User: How does this starting minibinder sit on its target, a DUF4440 domain-containing protein from Pontibacter?

Binder: MSEGEEELELEVVLAAEYPGFLYRRSVKKFKREHNIKQAYIFRDEDGDLVIVFLLYNEEQREEVEEFIRELAEEMEATVLSFRLRRRQ

Target: MRKTIRTTLCTCFAVAVLLTGCNKAEGQQAEEAKADFTQVIPTLEAITADWNKGDLDAFLTVYDSDATFMLPSGPVGVEEMKGYYQEAFTESGTPTSTLSFDSLEVRPLGDRHALVTGRYILTAQDATQQSGRYSLVLAHTNGKWQILHDHSN

Co-folded model of the target and the binder:
């Protein structure tokens, strides 16, 4: 920008406090580098470890607190979805299945968001197996990838 | 191509809007209580929910079909077909 801020460029006082906020292409966004999309799949793989240890609360931390899940009844939040997961996956308070993914594909949606498509597979200790497909929207915020929306069938 | 072993499969197809993972608990309980050899739950290319039961004998068919009709009612799903076959 050519506008040499005059003023304050200089001296003192208040200027330094937020010149960064005043003059940029720019301004509302801190200068943030494009997110590292190579970390999307490792992030998703890490949540399978949490699931497979039986730690549903840790698993759910990959979801943004305002994340939504699409059901036939419409979108629901994390707390309601936690209830469905507890009902579907726990016996005696412990998850009884292993989660794995295959066919993961990552499509960047601009600099800091991604669409992921893939297949999930849940294998119970008695070898009952269930699989389905999903679409996830993720955002990179505060140094980490989190899921904003989950549509699984 | 599997070779050698013959398996008895009962394939169930459902028009089911709720996610397949919500079926797991009921199917696992049924499998345990009725001595079903194995069960698989997945979506086919049309998006229908498929449950394949591996059975020890054909007489188990009736109890699987009764279970599925009750489960489908509970899950607001529609039973589209039952198909028993032998795989080789």

Model: The binder's loop residues Glu17, Tyr18 and Pro19 lie against the target's Leu71, Pro72 and Asn153. From its first helix, Phe21 reaches the target's Met81, Tyr85, Phe89 and Tyr120, while Arg24, Arg25, Lys28 and Lys31 extend the interface. Its second strand pairs with the target's Gln129 and Ser131. All structures here are computed models, and the binding outcomes are predictions drawn from them, not measurements.

User: Is R25N bad news for binding?

Model: No, it's predicted to be good news, and this variant becomes the current lead. In the binder's first helix, both Arg25 and Asn25 hydrogen-bond to the backbone of the target's Glu87. A shorter, neutral side chain does the same job, so the contacts don't explain the gain.

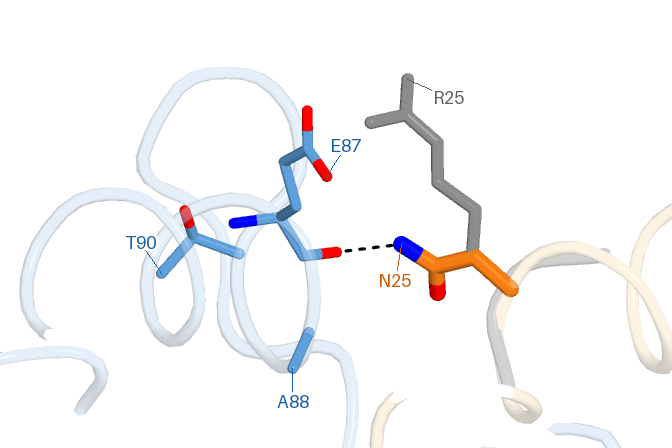
R25N, with the old side chain in gray, the new one in orange, and the target's Glu87, Ala88 and Thr90 in blue. In every panel, a dashed line is a polar contact in that particular model; the text goes by what most predictions agree on, which may be fewer bonds.

User: Quick check on P19A: gain, loss, or wash?

Model: A large predicted loss. The binder's Pro19 rests against the target's Leu71, Ser152 and Asn153, and with alanine the binder has no reliable placement. Proline's ring probably both fills this spot and stiffens the loop.

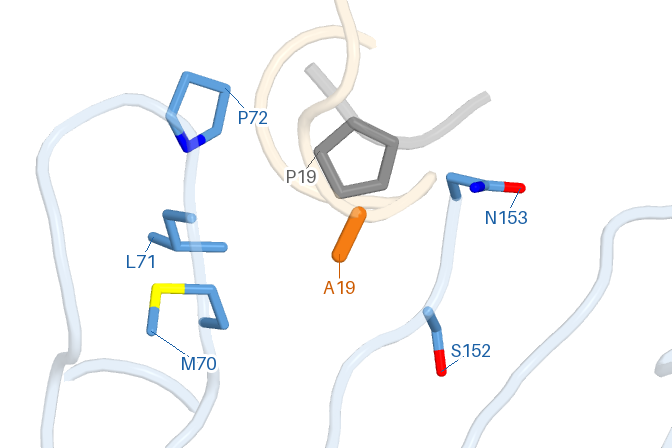
P19A beside the target's Leu71, Pro72, Ser152 and Asn153.

User: Does Y18K compromise recognition of the target?

Model: Yes, predicted recognition suffers badly. Tyr18 in the binder's loop lies against the target's Pro72, whereas the lysine variant finds no convincing fit. Aromatic rings stack well on proline, which a flexible, charged chain is unlikely to imitate.

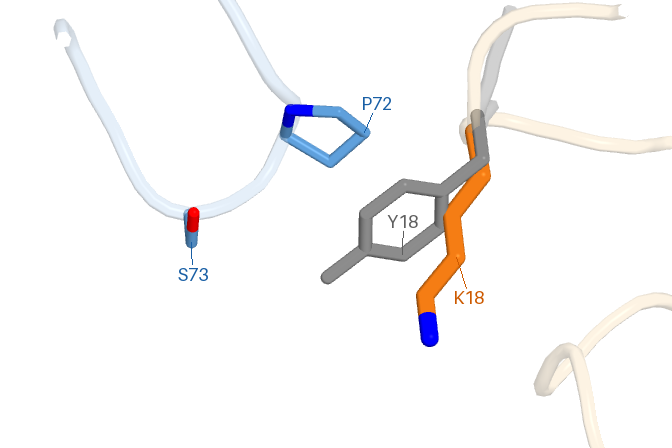
Y18K, laid onto the earlier design's pose, near the target's Pro72 and Ser73.

User: Where does G20H land relative to the current lead?

Model: Far below it in the predictions. Gly20, in the binder's first helix, only grazes the target's Tyr120, Gln130 and Asn153. Histidine leaves the docking uncertain, perhaps because there is no room for a ring.

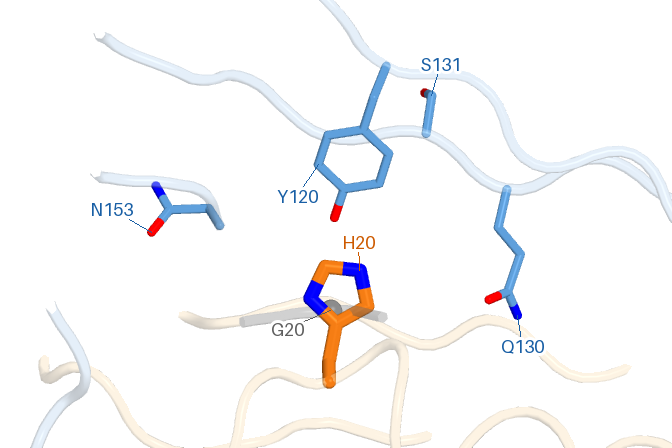
G20H among the target's Tyr120, Gln130, Ser131 and Asn153.

User: Is Y18L bad news for the binder?

Model: Yes, modelled binding is much worse. Leucine merely brushes the target's Pro72, where tyrosine sits snugly. The binder's Phe21 picks up the target's Tyr84 and Ala88, but its Pro19 loses the target's Asn153. Hydrophobicity alone seems insufficient at position 18.

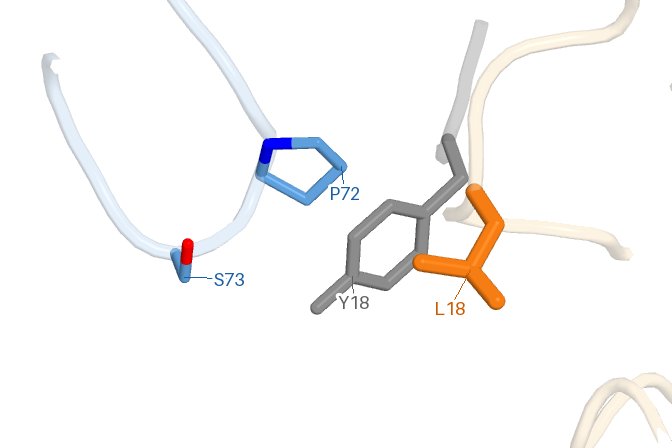
Y18L near the target's Pro72 and Ser73.

User: And K28S: gain, loss, or wash?

Model: A predicted gain, so it joins R25N in the current lead. Lys28 on the binder's helix leans on the target's Ala124 and Thr128, while serine hydrogen-bonds to Thr128. The binder's Arg24 also shifts its hydrogen bond from the target's Ser97 to Thr96 and leaves Leu122. A small polar residue may suit this spot, though that rearrangement could contribute.

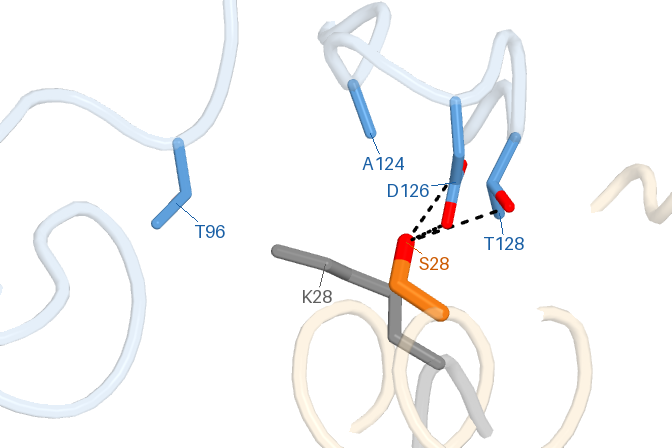
K28S with the target's Thr96, Ala124, Asp126 and Thr128.

User: Does Y18E compromise recognition?

Model: Yes, severely, according to the prediction. With glutamate replacing the binder's ring against the target's Pro72, no trustworthy complex emerges. Both charges fare poorly here, which points to the missing ring as the likely cause.

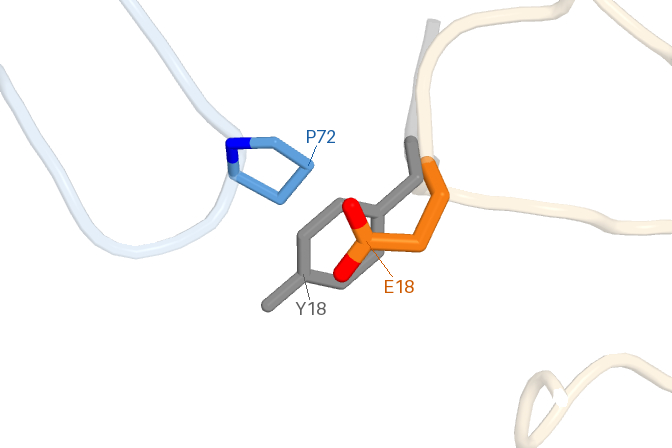
Y18E beside the target's Pro72.

User: Where does the K31H variant land?

Model: Far below the current lead in predicted binding. Lys31 on the binder's helix forms a salt bridge with the target's Asp126 and hydrogen-bonds to its backbone. Histidine keeps that hydrogen bond and adds one to the target's Thr128, but the salt bridge goes, as does the bond from the binder's Ser28 to Thr128. Mostly neutral histidine probably cannot replace lysine's charge.

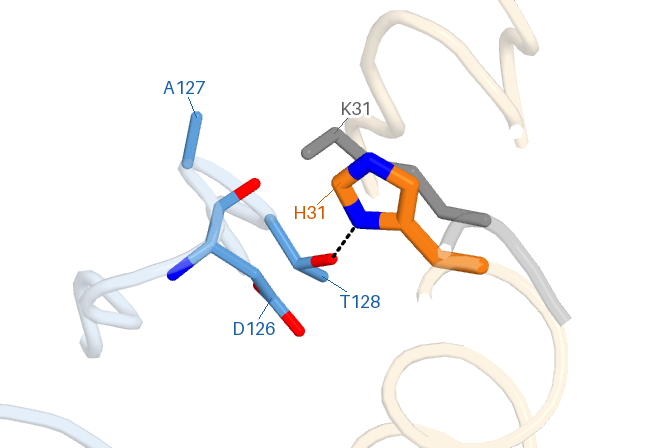
K31H with the target's Asp126, Ala127 and Thr128.

User: Would P19I be bad news?

Model: Yes, it's expected to be very bad news. Proline in the binder's loop touches the target's Leu71 and Asn153, and the isoleucine variant cannot be placed with confidence. Since small and bulky replacements both suffer, proline's backbone constraint may be what counts.

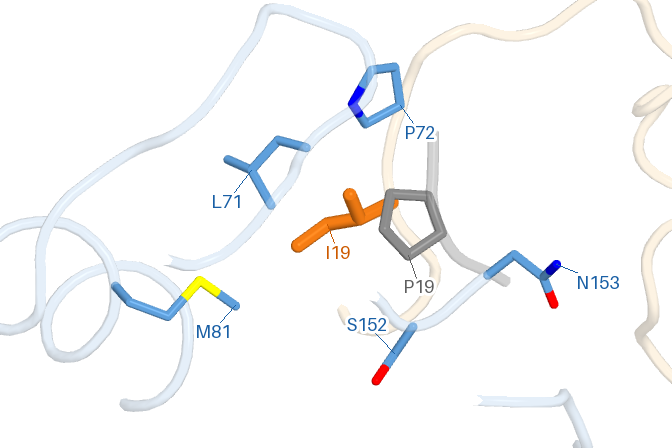
P19I among the target's Leu71, Pro72, Met81 and Asn153.

User: Is the E17I swap a gain, a loss, or a wash?

Model: A computed loss, though milder than the earlier ones. Either residue in the binder's loop contacts the target's Pro72. Farther off, the binder's Ser28 trades its hydrogen bond to the target's Thr128 for simple packing, and the binder's Arg24 regains the target's Leu122. These shifts don't clearly explain the drop.

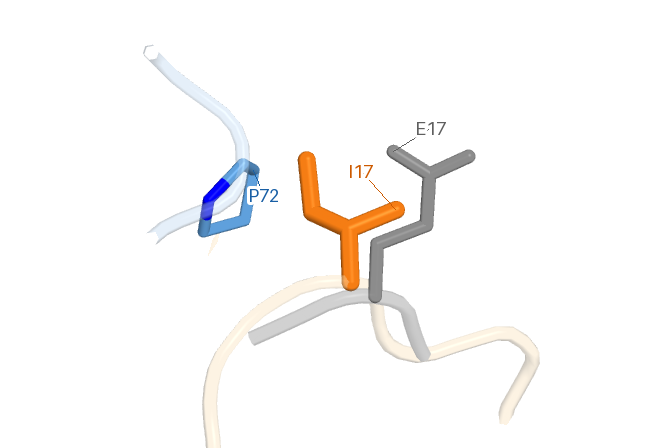
E17I next to the target's Pro72.

User: Does Y18L compromise recognition now that the current lead carries K28S?

Model: Yes, predicted recognition again falls sharply. Leucine gives up tyrosine's contact with the target's Pro72 and only skims Tyr84. The binder's Glu17, Pro19 and Phe21 lose the target's Pro72, Asn153 and Tyr120, respectively, despite new contacts along the helix. Tyrosine may help position the whole loop.

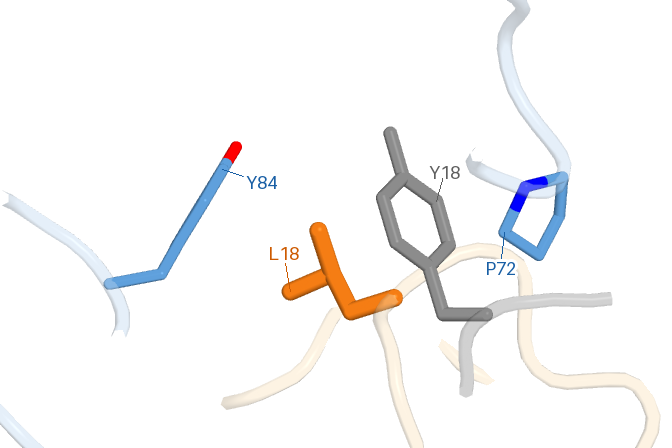
Y18L with the target's Pro72 and Tyr84.

User: Where does I41K stand against the current lead?

Model: Far below it, as modelled. Ile41, in the binder's second strand, makes backbone hydrogen bonds with the target's Gln129 and Ser131 and nestles against Gln130. Lysine yields no dependable arrangement. Isoleucine's branched side chain favors strands and plausibly supports this pairing.

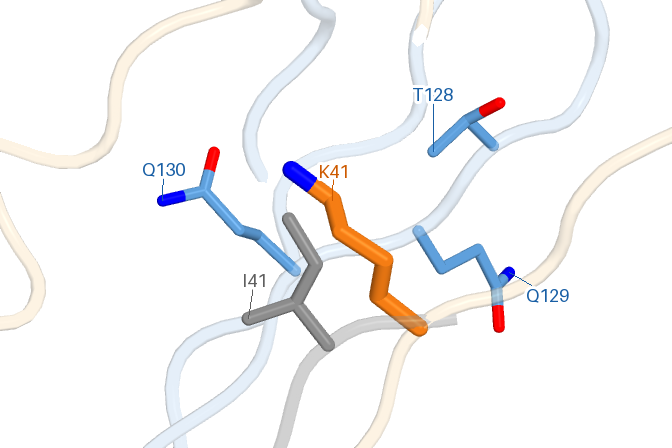
I41K alongside the target's Thr128, Gln129 and Gln130.

User: Is Q38Y bad news for binding?

Model: Yes, the prediction is much poorer. Gln38, on the same binder strand, touches the target's Ala127 and hydrogen-bonds to its backbone. With tyrosine the binder's position is unresolved, possibly because the rigid ring cannot reproduce the amide's bonding geometry.

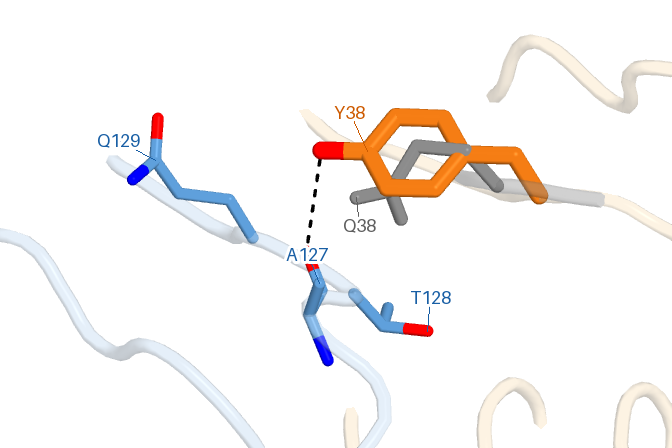
Q38Y near the target's Ala127, Thr128 and Gln129.

User: Quick check on A39L: gain, loss, or wash?

Model: A heavy loss in predicted binding. The binder's Ala39 pairs backbone to backbone with the target's Gln129, whereas leucine presses on Thr128 without that bond. Helix contacts shift too, with the binder's Arg24 losing hydrogen bonds to the target's Ala88 and Thr96. The added bulk may pry the strands apart.

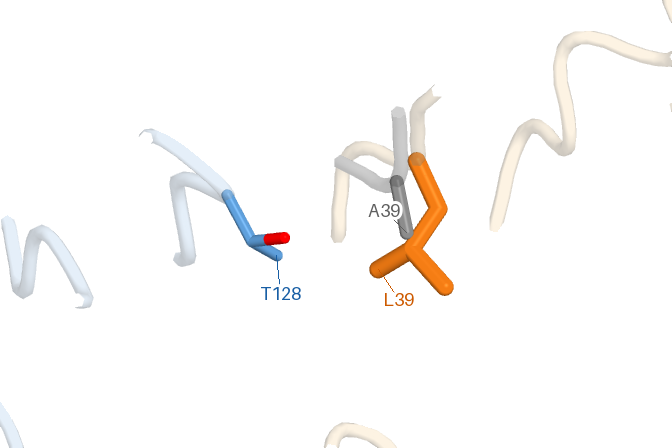
A39L beside the target's Thr128.

User: Does F21E compromise recognition of the target?

Model: Yes, modelled recognition is far worse. The binder's Phe21 sits among the target's Met81, Tyr85, Phe89 and Tyr120, and glutamate gives no credible docking. Burying a charge in that largely aromatic pocket is probably costly.

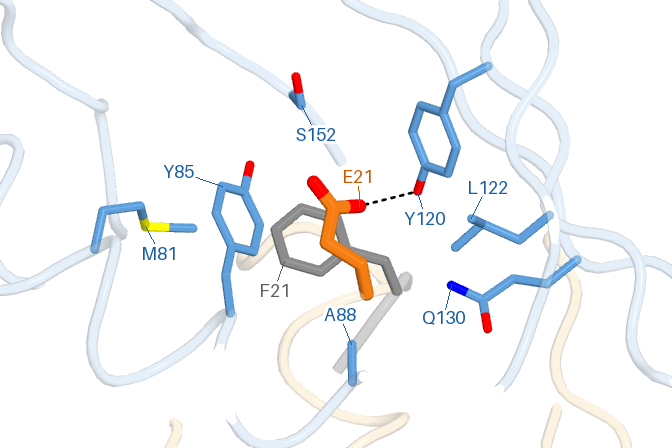
F21E among the target's Met81, Tyr85, Ala88 and Tyr120.

User: Where does R24L land relative to the current lead?

Model: Above it in the predictions, so the swap is kept. Arg24 on the binder's helix hydrogen-bonds to the target's Thr96 and the backbone of Ala88, and touches Ser97 and Gln130. Leucine drops those bonds and settles against the target's Leu122, Thr128 and Gln130, while the binder's Ser28 goes from bonding with Thr128 to resting on it. Compact nonpolar packing seems to suit this patch better than a long, charged chain.

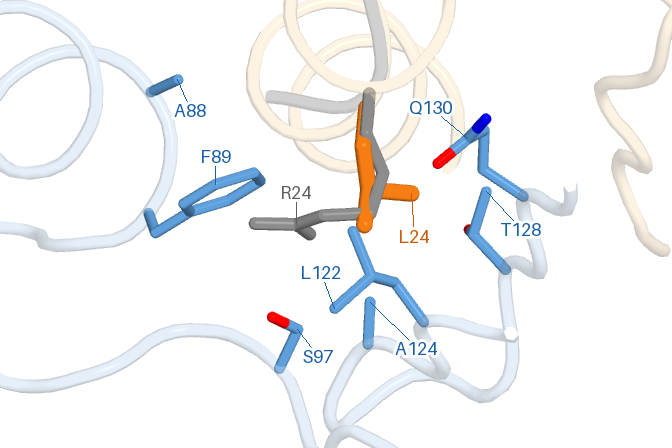
R24L with the target's Ala88, Ser97, Leu122, Thr128 and Gln130.

User: Which design comes out best overall?

Model: The R24L/R25N/K28S variant, which is predicted to bind far better than the start and has a confidently modelled interface. In it, the binder's Asn25 lies against the target's Ala88, and the binder's Ser28, Lys31 and Arg32 all engage the target's Asp126.

Its sequence: MSEGEEELELEVVLAAEYPGFLYLNSVSKFKREHNIKQAYIFRDEDGDLVIVFLLYNEEQREEVEEFIRELAEEMEATVLSFRLRRRQ

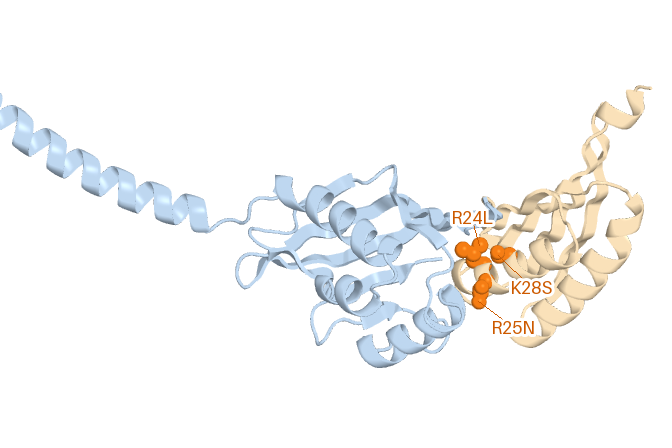
The whole final complex, with the target in pale blue, the binder in pale orange, and side chains that differ from the start as orange spheres.

User: So what does this target want from a binder?

Model: In the binder's loop, the predictions favor an aromatic Tyr18 against the target's Pro72 and a rigid Pro19 against its Leu71 and Asn153, with glutamate preferred to isoleucine at 17.

Along the binder's helix, they favor tiny Gly20, Phe21 in the aromatic pocket, nonpolar Leu24 beside the target's Leu122, short polar residues at 25 and 28, and a positive Lys31 facing the target's Asp126.

On the binder's strand, they favor Gln38's amide, small Ala39 and branched Ile41, preserving the pairing with the target's Gln129 and Ser131.

They argue against added bulk at binder positions 20, 38 and 39, charge at 18, 21 and 41, and giving up the rings at 18 and 19 or the salt bridge at 31.